Q: The target is a BACON domain-containing protein from Flavobacteriaceae.

Target sequence: MKKAHLILLIFTAILFSCSSEKVGDWDDNIELTQKEFQFTSSENSVIIKTNKEGWWINNVSLDGEMDYEETENSDGEFLIVVDEFTVEKISSKEIYVEMKSNPTNSDRVLKIGLQNGNYFDGVSITQSAK

Starting minibinder: QELLAEIQIELDDDGKLKVIIPYQNFDQLIVLLKKDEDGDKYFKITIKVDGESHEIEIPASEFDNFKLLKDDDGFVYIEDLN

This is the structural model for those sequences.
């Protein structure tokens, strides 16, 4: 899973190697400490952490259904509450996520997109079927 | 405009503003702190009920030193620390 993303990034860097000797160094100004989380079907929560500041949440979706999208939201307060989940930026480096119990027979995936300038990254939380 | 009647704007004992948002009555609540073109900050509160979205904007200057809190009883608060 993570190797496929790394292979893609390396492949892209190789395509630009003609113009720079520092191919392969990525300017990650977010530095998510973990990008994939697994929850049981029960109610669960996590604090998602970054090593850098200055990013904002630019989208939130559950199973591809967009609950929030924003292209410009500087380093400020963010809270979204729906029946299925809560997502809150609780500090400059922390996102609190709570998912209510999954009553369905299908896994559900909450995706949270982060942006800092022109750099994008994201987190996936998979909650198991009941 | 029915949803505006559910959001309560009060003054506390010190005359400071308190906004009370009953998120349990809504399908979706979003609270953001944003800047306008002059650099002045404001809260943008977006509420979805029955497929319809409504927005309320509250200047952050209505607060001296605000906090945003969600409780487990169905309410979100925007209020001064003092």
């Amino acid at each position: 899973m993570k190797k496929a993303h790394l292979i893609l990034l390396i492949f892209t860097a190789i395509l630009f190697s003609c113009s720079s000797e520092k191919v392969g160094d990525w300017d990650d100004n977010i530095e998510l400490t973990q990008k994939e989380f697994q929850f049981t079907s029960s109610e669960n929560s996590v604090i998602i952490k970054t090593n850098k500041e200055g990013w904002w949440i630019n989208n939130v979706s559950l199973d591809g259904e967009m609950d929030y999208e924003e292209t410009e939201n500087s380093d400020g307060e963010f809270l979204i509450v729906v029946d299925e989940f809560t997502v809150e930026k609780i500090s400059s480096k922390e996102i609190y996520v709570e998912m209510k119990s999954n009553p369905t027979n299908s896994d559900r995936v909450l995706k949270i997109g982060l942006q800092n300038g022109n750099y994008f990254d994201g987190v996936s939380i998979t909650q198991s079927a009941k | 405009q029915e949803l505006l009647a559910e959001i309560q704007i009060e003054l506390d004992d010190d005359g400071k503003l308190k906004v009370i948002i009953p998120y349990q009555n809504f399908d979706q609540l979003i609270v953001l702190l944003k800047k306008d073109e002059d650099g002045d900050k404001y809260f943008k509160i977006t509420i979805k009920v029955d497929g319809e979205s409504h927005e309320i904007e509250i200047p952050a200057s209505e607060f001296d030193n605000f906090k945003l809190l969600k409780d487990d009883d169905g309410f979100v608060y925007i209020e001064d620390l003092n």

A: All structures and effects here come from a prediction model, and real binding may differ.

Q: What does D12T+S53V+I78V do to the starting binder?

A: The model rates it far less likely to bind and cannot place it reliably. None of these positions, in binder strands 1, 5 and 7, had a steady target contact, so the contacts offer no explanation. The start remains the reference.

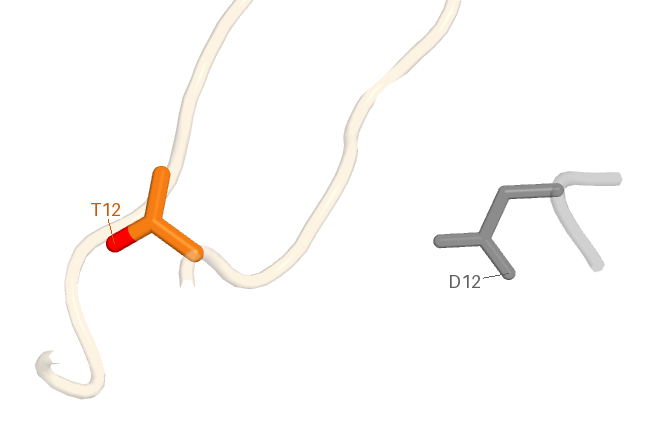
D12T is overlaid on the reference pose, with old side chain gray and new orange; target residues, blue in these views, are too distant to appear. Each close-up shows one of several predicted models, with close polar atoms joined by dashes; the text goes by what most predictions agree on, which may be fewer bonds.

Q: And Q28K+L32A+K44E?

A: Predicted binding becomes more likely, making this the reference. In binder strand 3, which pairs with a target strand, K28 still rests against target V82 but loses glutamine's hydrogen bond to the target D67 backbone. A32 gives up leucine's contact with target Y68, and position 44 stays off the interface. Lysine may suit this acidic surface, but no substitution can be credited alone.

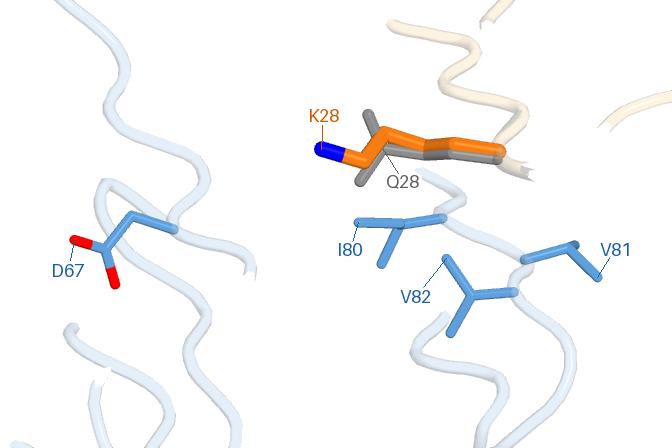
Q28K is shown with target D67, I80, V81 and V82.

Q: How does K34R+F66M+L68K fare?

A: It is far less likely to bind, by the model, with no dependable pose. In the reference, binder K34 forms a salt bridge with target E70, while F66 and L68 in binder strand 6 lie against target E77. Adding positive charge there does not guarantee a fit.

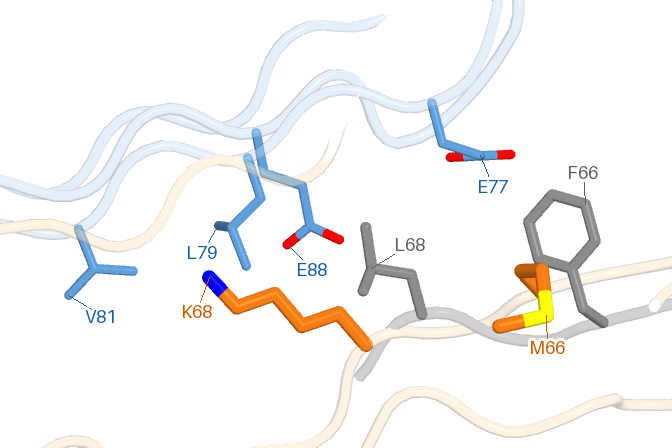
L68K and F66M are overlaid on the reference pose near target E77, L79, V81 and E88.

Q: What about F26Y+V49A+F66H?

A: The predicted chance of binding drops sharply. Binder Y26, in a loop, newly reaches target V81, H66 still touches target E77, and position 49 stays out of contact. Binder K34 adds packing against target E70, but binder K70 leaves target V81 and T86, a loss that may outweigh the gains.

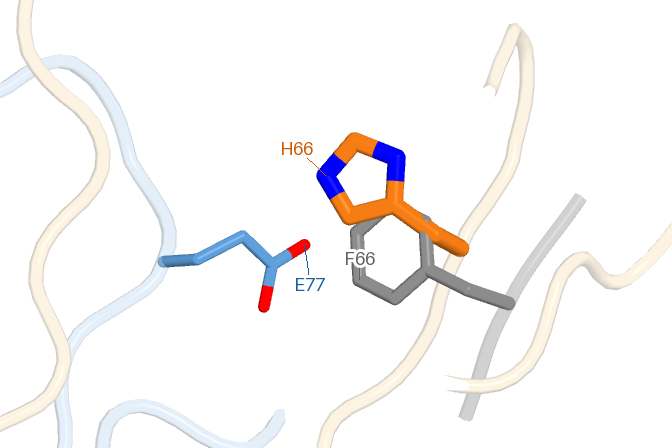
F66H is shown beside target E77.

Q: What happens with K28E+L29F+K34Y?

A: Binding looks far less likely, and the model settles on no pose. Binder K28 lay against target V82, L29 shared backbone hydrogen bonding with target V81, and K34 paired with target E70. Removing these lysines and adding a glutamate plausibly clashes with the target's negative charge.

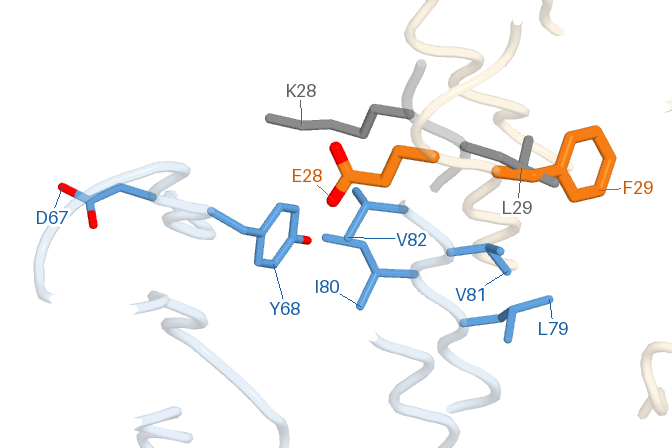
K28E and L29F are overlaid on the reference pose near target D67, Y68 and L79 through V82.

Q: And I30A+K34R+L68F?

A: This design is also predicted to be far less likely to bind. Binder A30 still meets target Y68 and I80, and R34 keeps the salt bridge to target E70. Binder F68 spreads from target E77 to F78, L79 and E88, while binder K70 loses target T86. Alanine may cover its hydrophobic patch too thinly, though the contacts leave the cause unclear.

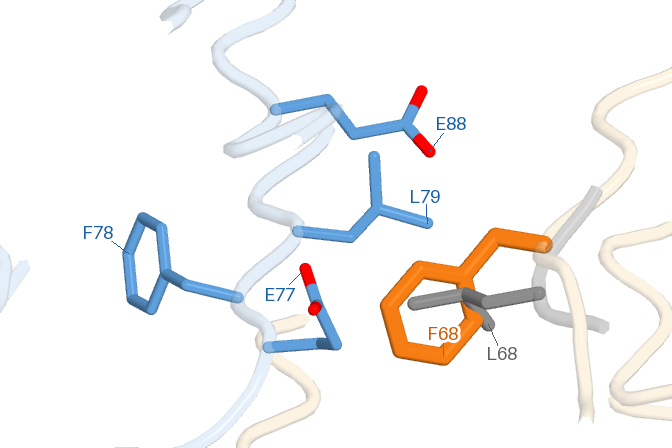
L68F is shown with target E77, F78, L79 and E88.

Q: What comes of K28V+L29S+V31I?

A: The model finds binding far less likely and the placement uncertain. Binder L29 and V31 paired with the backbone of target V81 and L79. Serine favors strands less than leucine does, which could loosen that pairing, and valine removes the charge beside target V82.

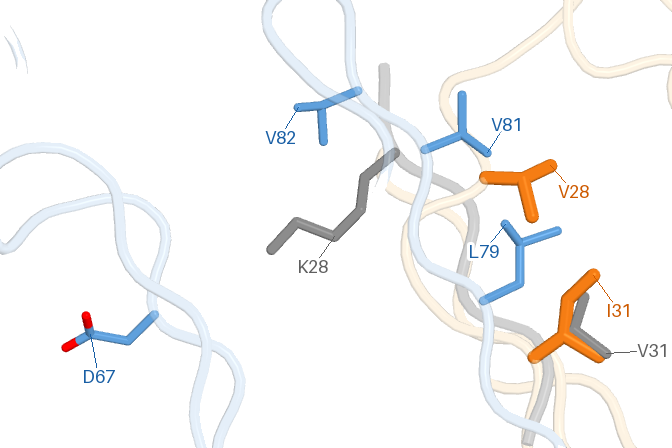
V31I and K28V are overlaid on the reference pose near target D67, L79, V81 and V82.

Q: How about A32G+L33G+V76Y?

A: Its predicted chances fall steeply. Binder L33 hydrogen-bonded to the backbone of target S74 and E77 and nestled against G76 and E77; G33 only grazes S74. Position 32 remains marginal, and binder Y76, in strand 7, loses valine's contact with target L79. Binder F26, V31 and F43 gain contacts, but Y23 and K70 lose theirs. Adjacent glycines probably make the pairing strand too flexible.

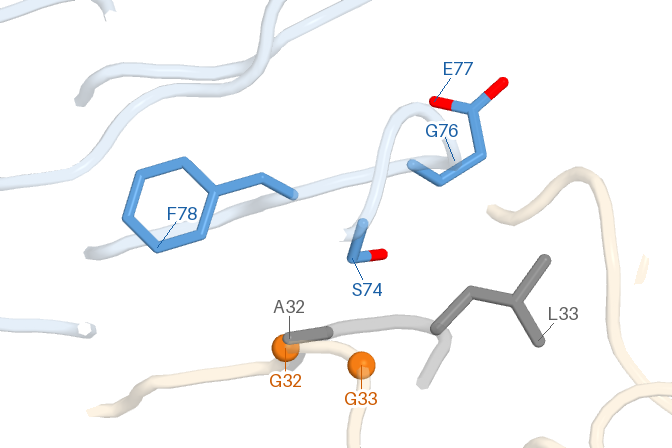
L33G and A32G are shown with target S74, G76, E77 and F78.

Q: What does I30W+K34E+L68E give?

A: A design far less likely to bind, by the model, and without a trustworthy pose. Glutamates replace binder residues that met target E70 and E77, inviting repulsion. Tryptophan may also crowd the spot where binder I30 fitted against target Y68 and I80.

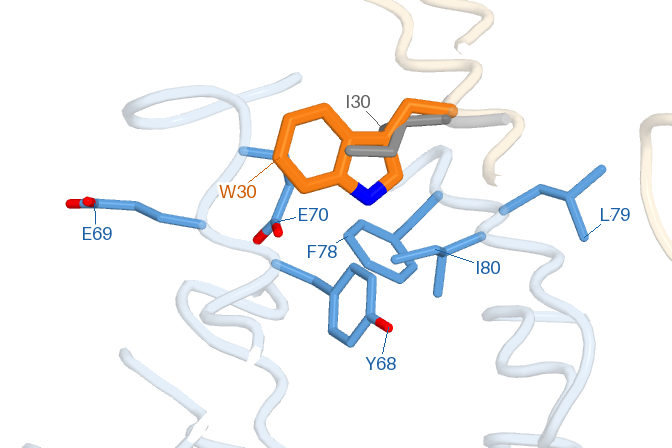
I30W is shown with target Y68, E69, E70, F78, L79 and I80.

Q: And D27Y+L33T+K70S?

A: Binding is predicted to be much less likely. Binder position 27 only skims target V81 to D83 either way. Binder T33 keeps the backbone pairing with target E77 and adds a hydrogen bond to that backbone, but loses the E77 packing and the bond to target S74. Binder S70 no longer reaches target V81 and T86, suggesting that lysine's length matters.

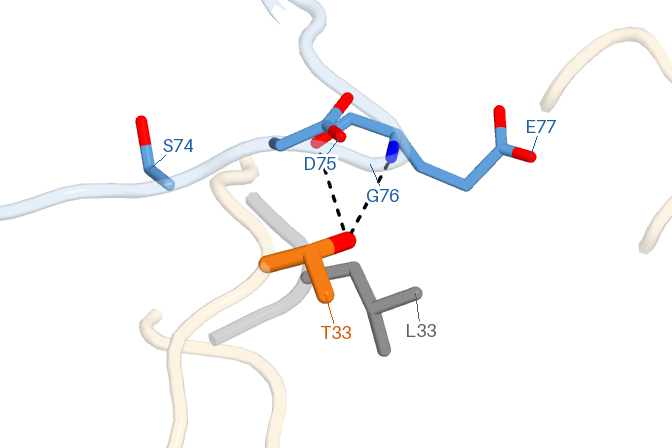
L33T is shown with target S74, D75, G76 and E77.

Q: What is the effect of I30K+A32D+L33I?

A: The model puts binding at far less likely and gives no firm pose. Lysine brings charge to the hydrophobic site at target Y68 and I80, and aspartate, a poor strand former, replaces an alanine that brushed target E77 and F78. Branched isoleucine might also disturb binder L33's fit against the target's S74 to E77 loop.

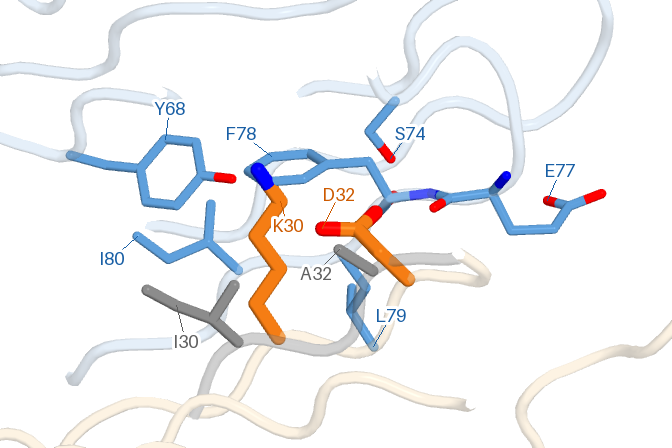
I30K and A32D are overlaid on the reference pose near target Y68, S74 and E77 through I80.

Q: What about Y23L+K34T+V76I?

A: Far less likely to bind, says the model, which cannot position it with confidence. Binder Y23, in a loop, leaned on target V81, and binder V76 on target L79. Their replacements stay hydrophobic, but threonine cannot form binder K34's salt bridge with target E70, one possible cause.

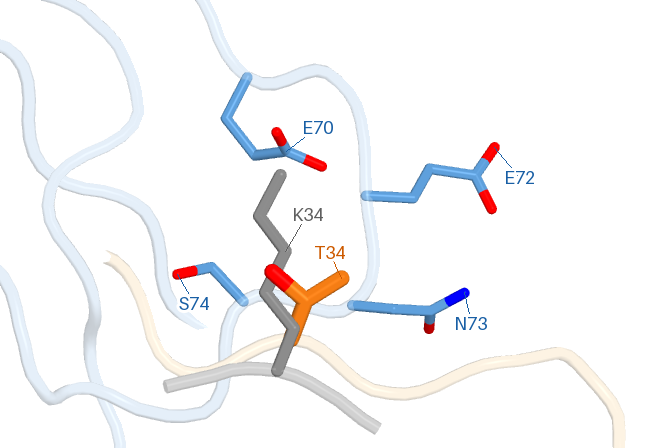
K34T is shown with target E70, E72, N73 and S74.

Q: How does L29S+V31S+L33F do?

A: The predicted likelihood of binding plunges, and no reliable pose emerges. These binder positions paired with the backbone of target V81, L79 and E77. Although the bonds are made by backbone atoms, serines may hold the strand less firmly, and phenylalanine may crowd the target loop.

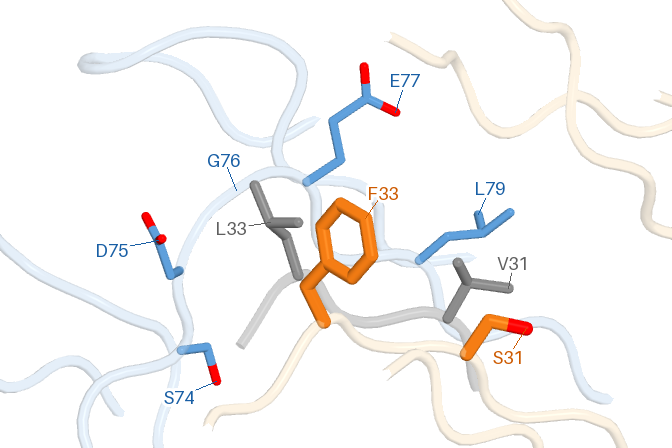
L33F and V31S are shown with target S74 through E77 and L79.

Q: And D12T+K28Q+E44K?

A: This is far less likely to bind, by the model. Binder Q28 hydrogen-bonds to target D67 and still touches V82, while positions 12 and 44 stay off the interface, so the contacts do not explain the drop. Since this design keeps A32, L32A apparently does not ensure the earlier gain, though D12T clouds the comparison.

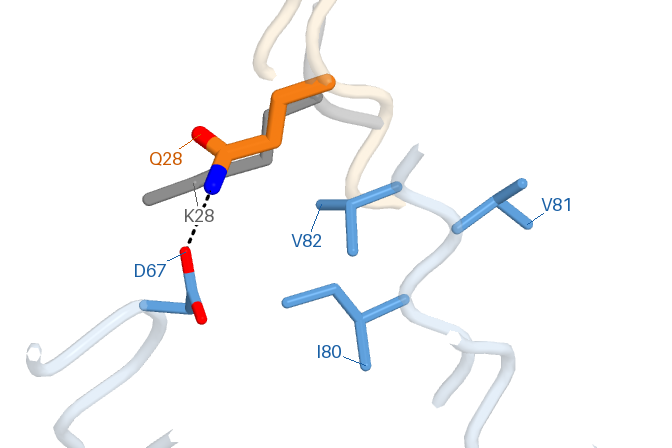
K28Q is shown with target D67, I80, V81 and V82.

Q: What happens with K35L+F66I+V76Y?

A: Predicted binding becomes less likely. Binder L35 meets target D75 where lysine grazed E72, I66 largely withdraws from target E77, and Y76 extends from target L79 to V81. Binder F26 and K34 gain contacts, but binder Y23 and K70 lose target V81, and K70 also loses T86. The bulky tyrosine may displace them, as they also lost contact in the other V76Y design.

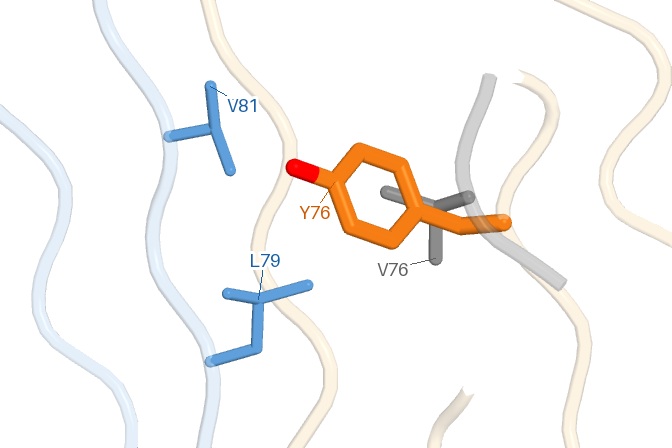
V76Y is shown with target L79 and V81.

Q: What does E2D+F66H+L69I do?

A: It is more likely to bind, by the model, and becomes the reference. Binder H66 hydrogen-bonds to target E77, where phenylalanine only made packing contact, and a polar ring suits an acidic partner. Binder positions 2, in the helix, and 69, in strand 6, remain out of contact. Binder K28 now forms a salt bridge with target D67. F66H also appeared in a much poorer design, without its hydrogen bond, so any benefit seems to depend on context.

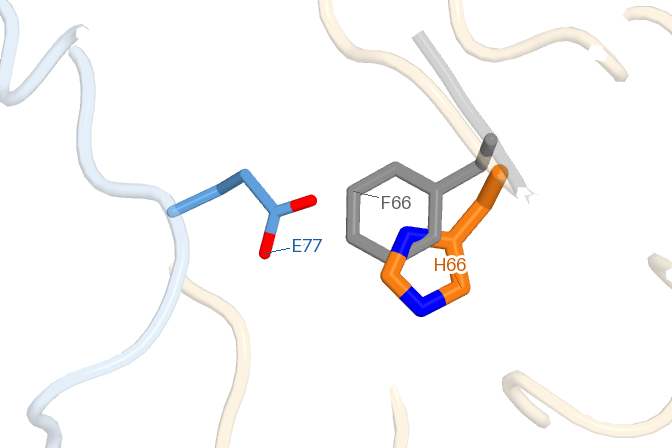
F66H is shown with target E77.

Q: And K28R+L29Y+L33V?

A: The model judges binding far less likely and leaves the pose unresolved. Arginine keeps the charge that binder K28 offers target D67, but changes its shape. Tyrosine adds bulk where the binder pairs with target V81, and valine shortens the side chain against target G76 and E77. Any of these could be responsible.

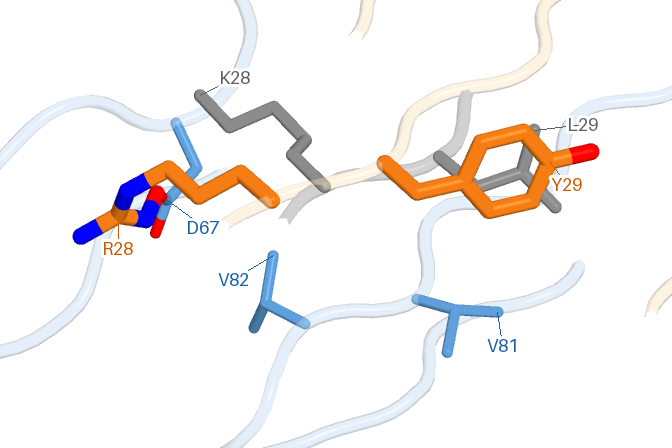
K28R and L29Y are shown with target D67, V81 and V82.

Q: How about D27N+L29K+V31L?

A: Its predicted chance of binding is far lower, with no convincing pose. Binder D27 had only glancing contact with target V81 to D83, but L29 and V31 paired with target V81 and L79. Adding charge at one and replacing strand-favoring valine at the other may unsettle that pairing.

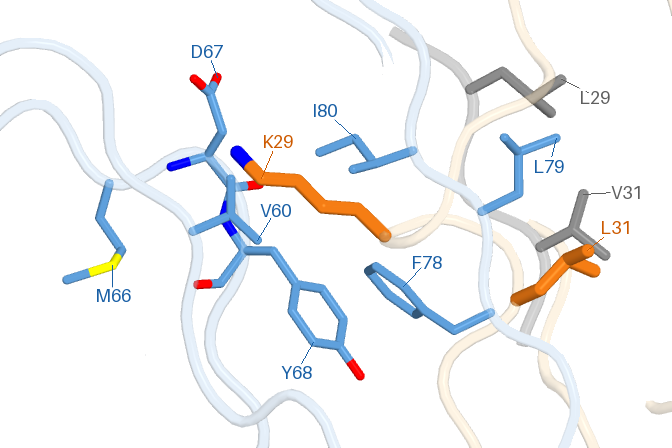
L29K and V31L are overlaid on the reference pose near target V60, M66, D67, Y68, F78, L79 and I80.

Q: Which design is best overall?

A: The one carrying Q28K+L32A+K44E and E2D+F66H+L69I. The model is confident in its interface and rates it far more likely to bind than the start.

Final sequence: QDLLAEIQIELDDDGKLKVIIPYQNFDKLIVALKKDEDGDKYFEITIKVDGESHEIEIPASEFDNHKLIKDDDGFVYIEDLN

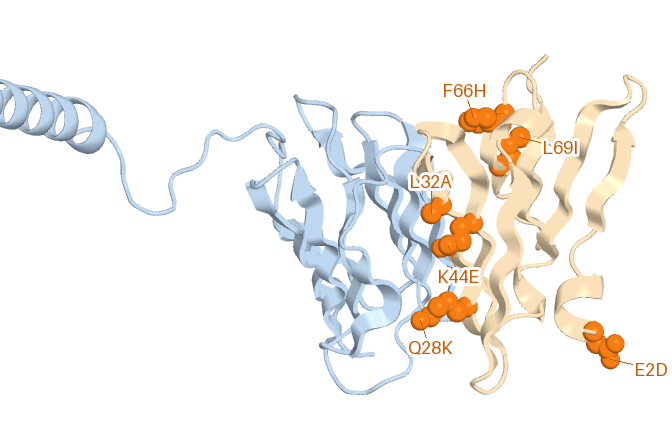
The final complex shows the target in pale blue and the binder in pale orange, with changed side chains as orange spheres.

Q: What does this target want from a binder?

A: The predictions favor a strand whose L29, V31 and L33 pair with the backbone of target V81, L79 and E77, with hydrophobic I30 covering target Y68 and I80. They favor binder lysines at 28 and 34 for target D67 and E70, and a hydrogen-bonding histidine at 66 beside L68, both facing target E77. Binder Y23, long K70 and compact V76 complete the cover over target L79, V81 and T86.

They disfavor glycine, serine or large aromatics at the pairing positions, acidic residues facing the target's acids, and changes that pull binder K70 away. Because substitutions always came in groups, these preferences remain inferences.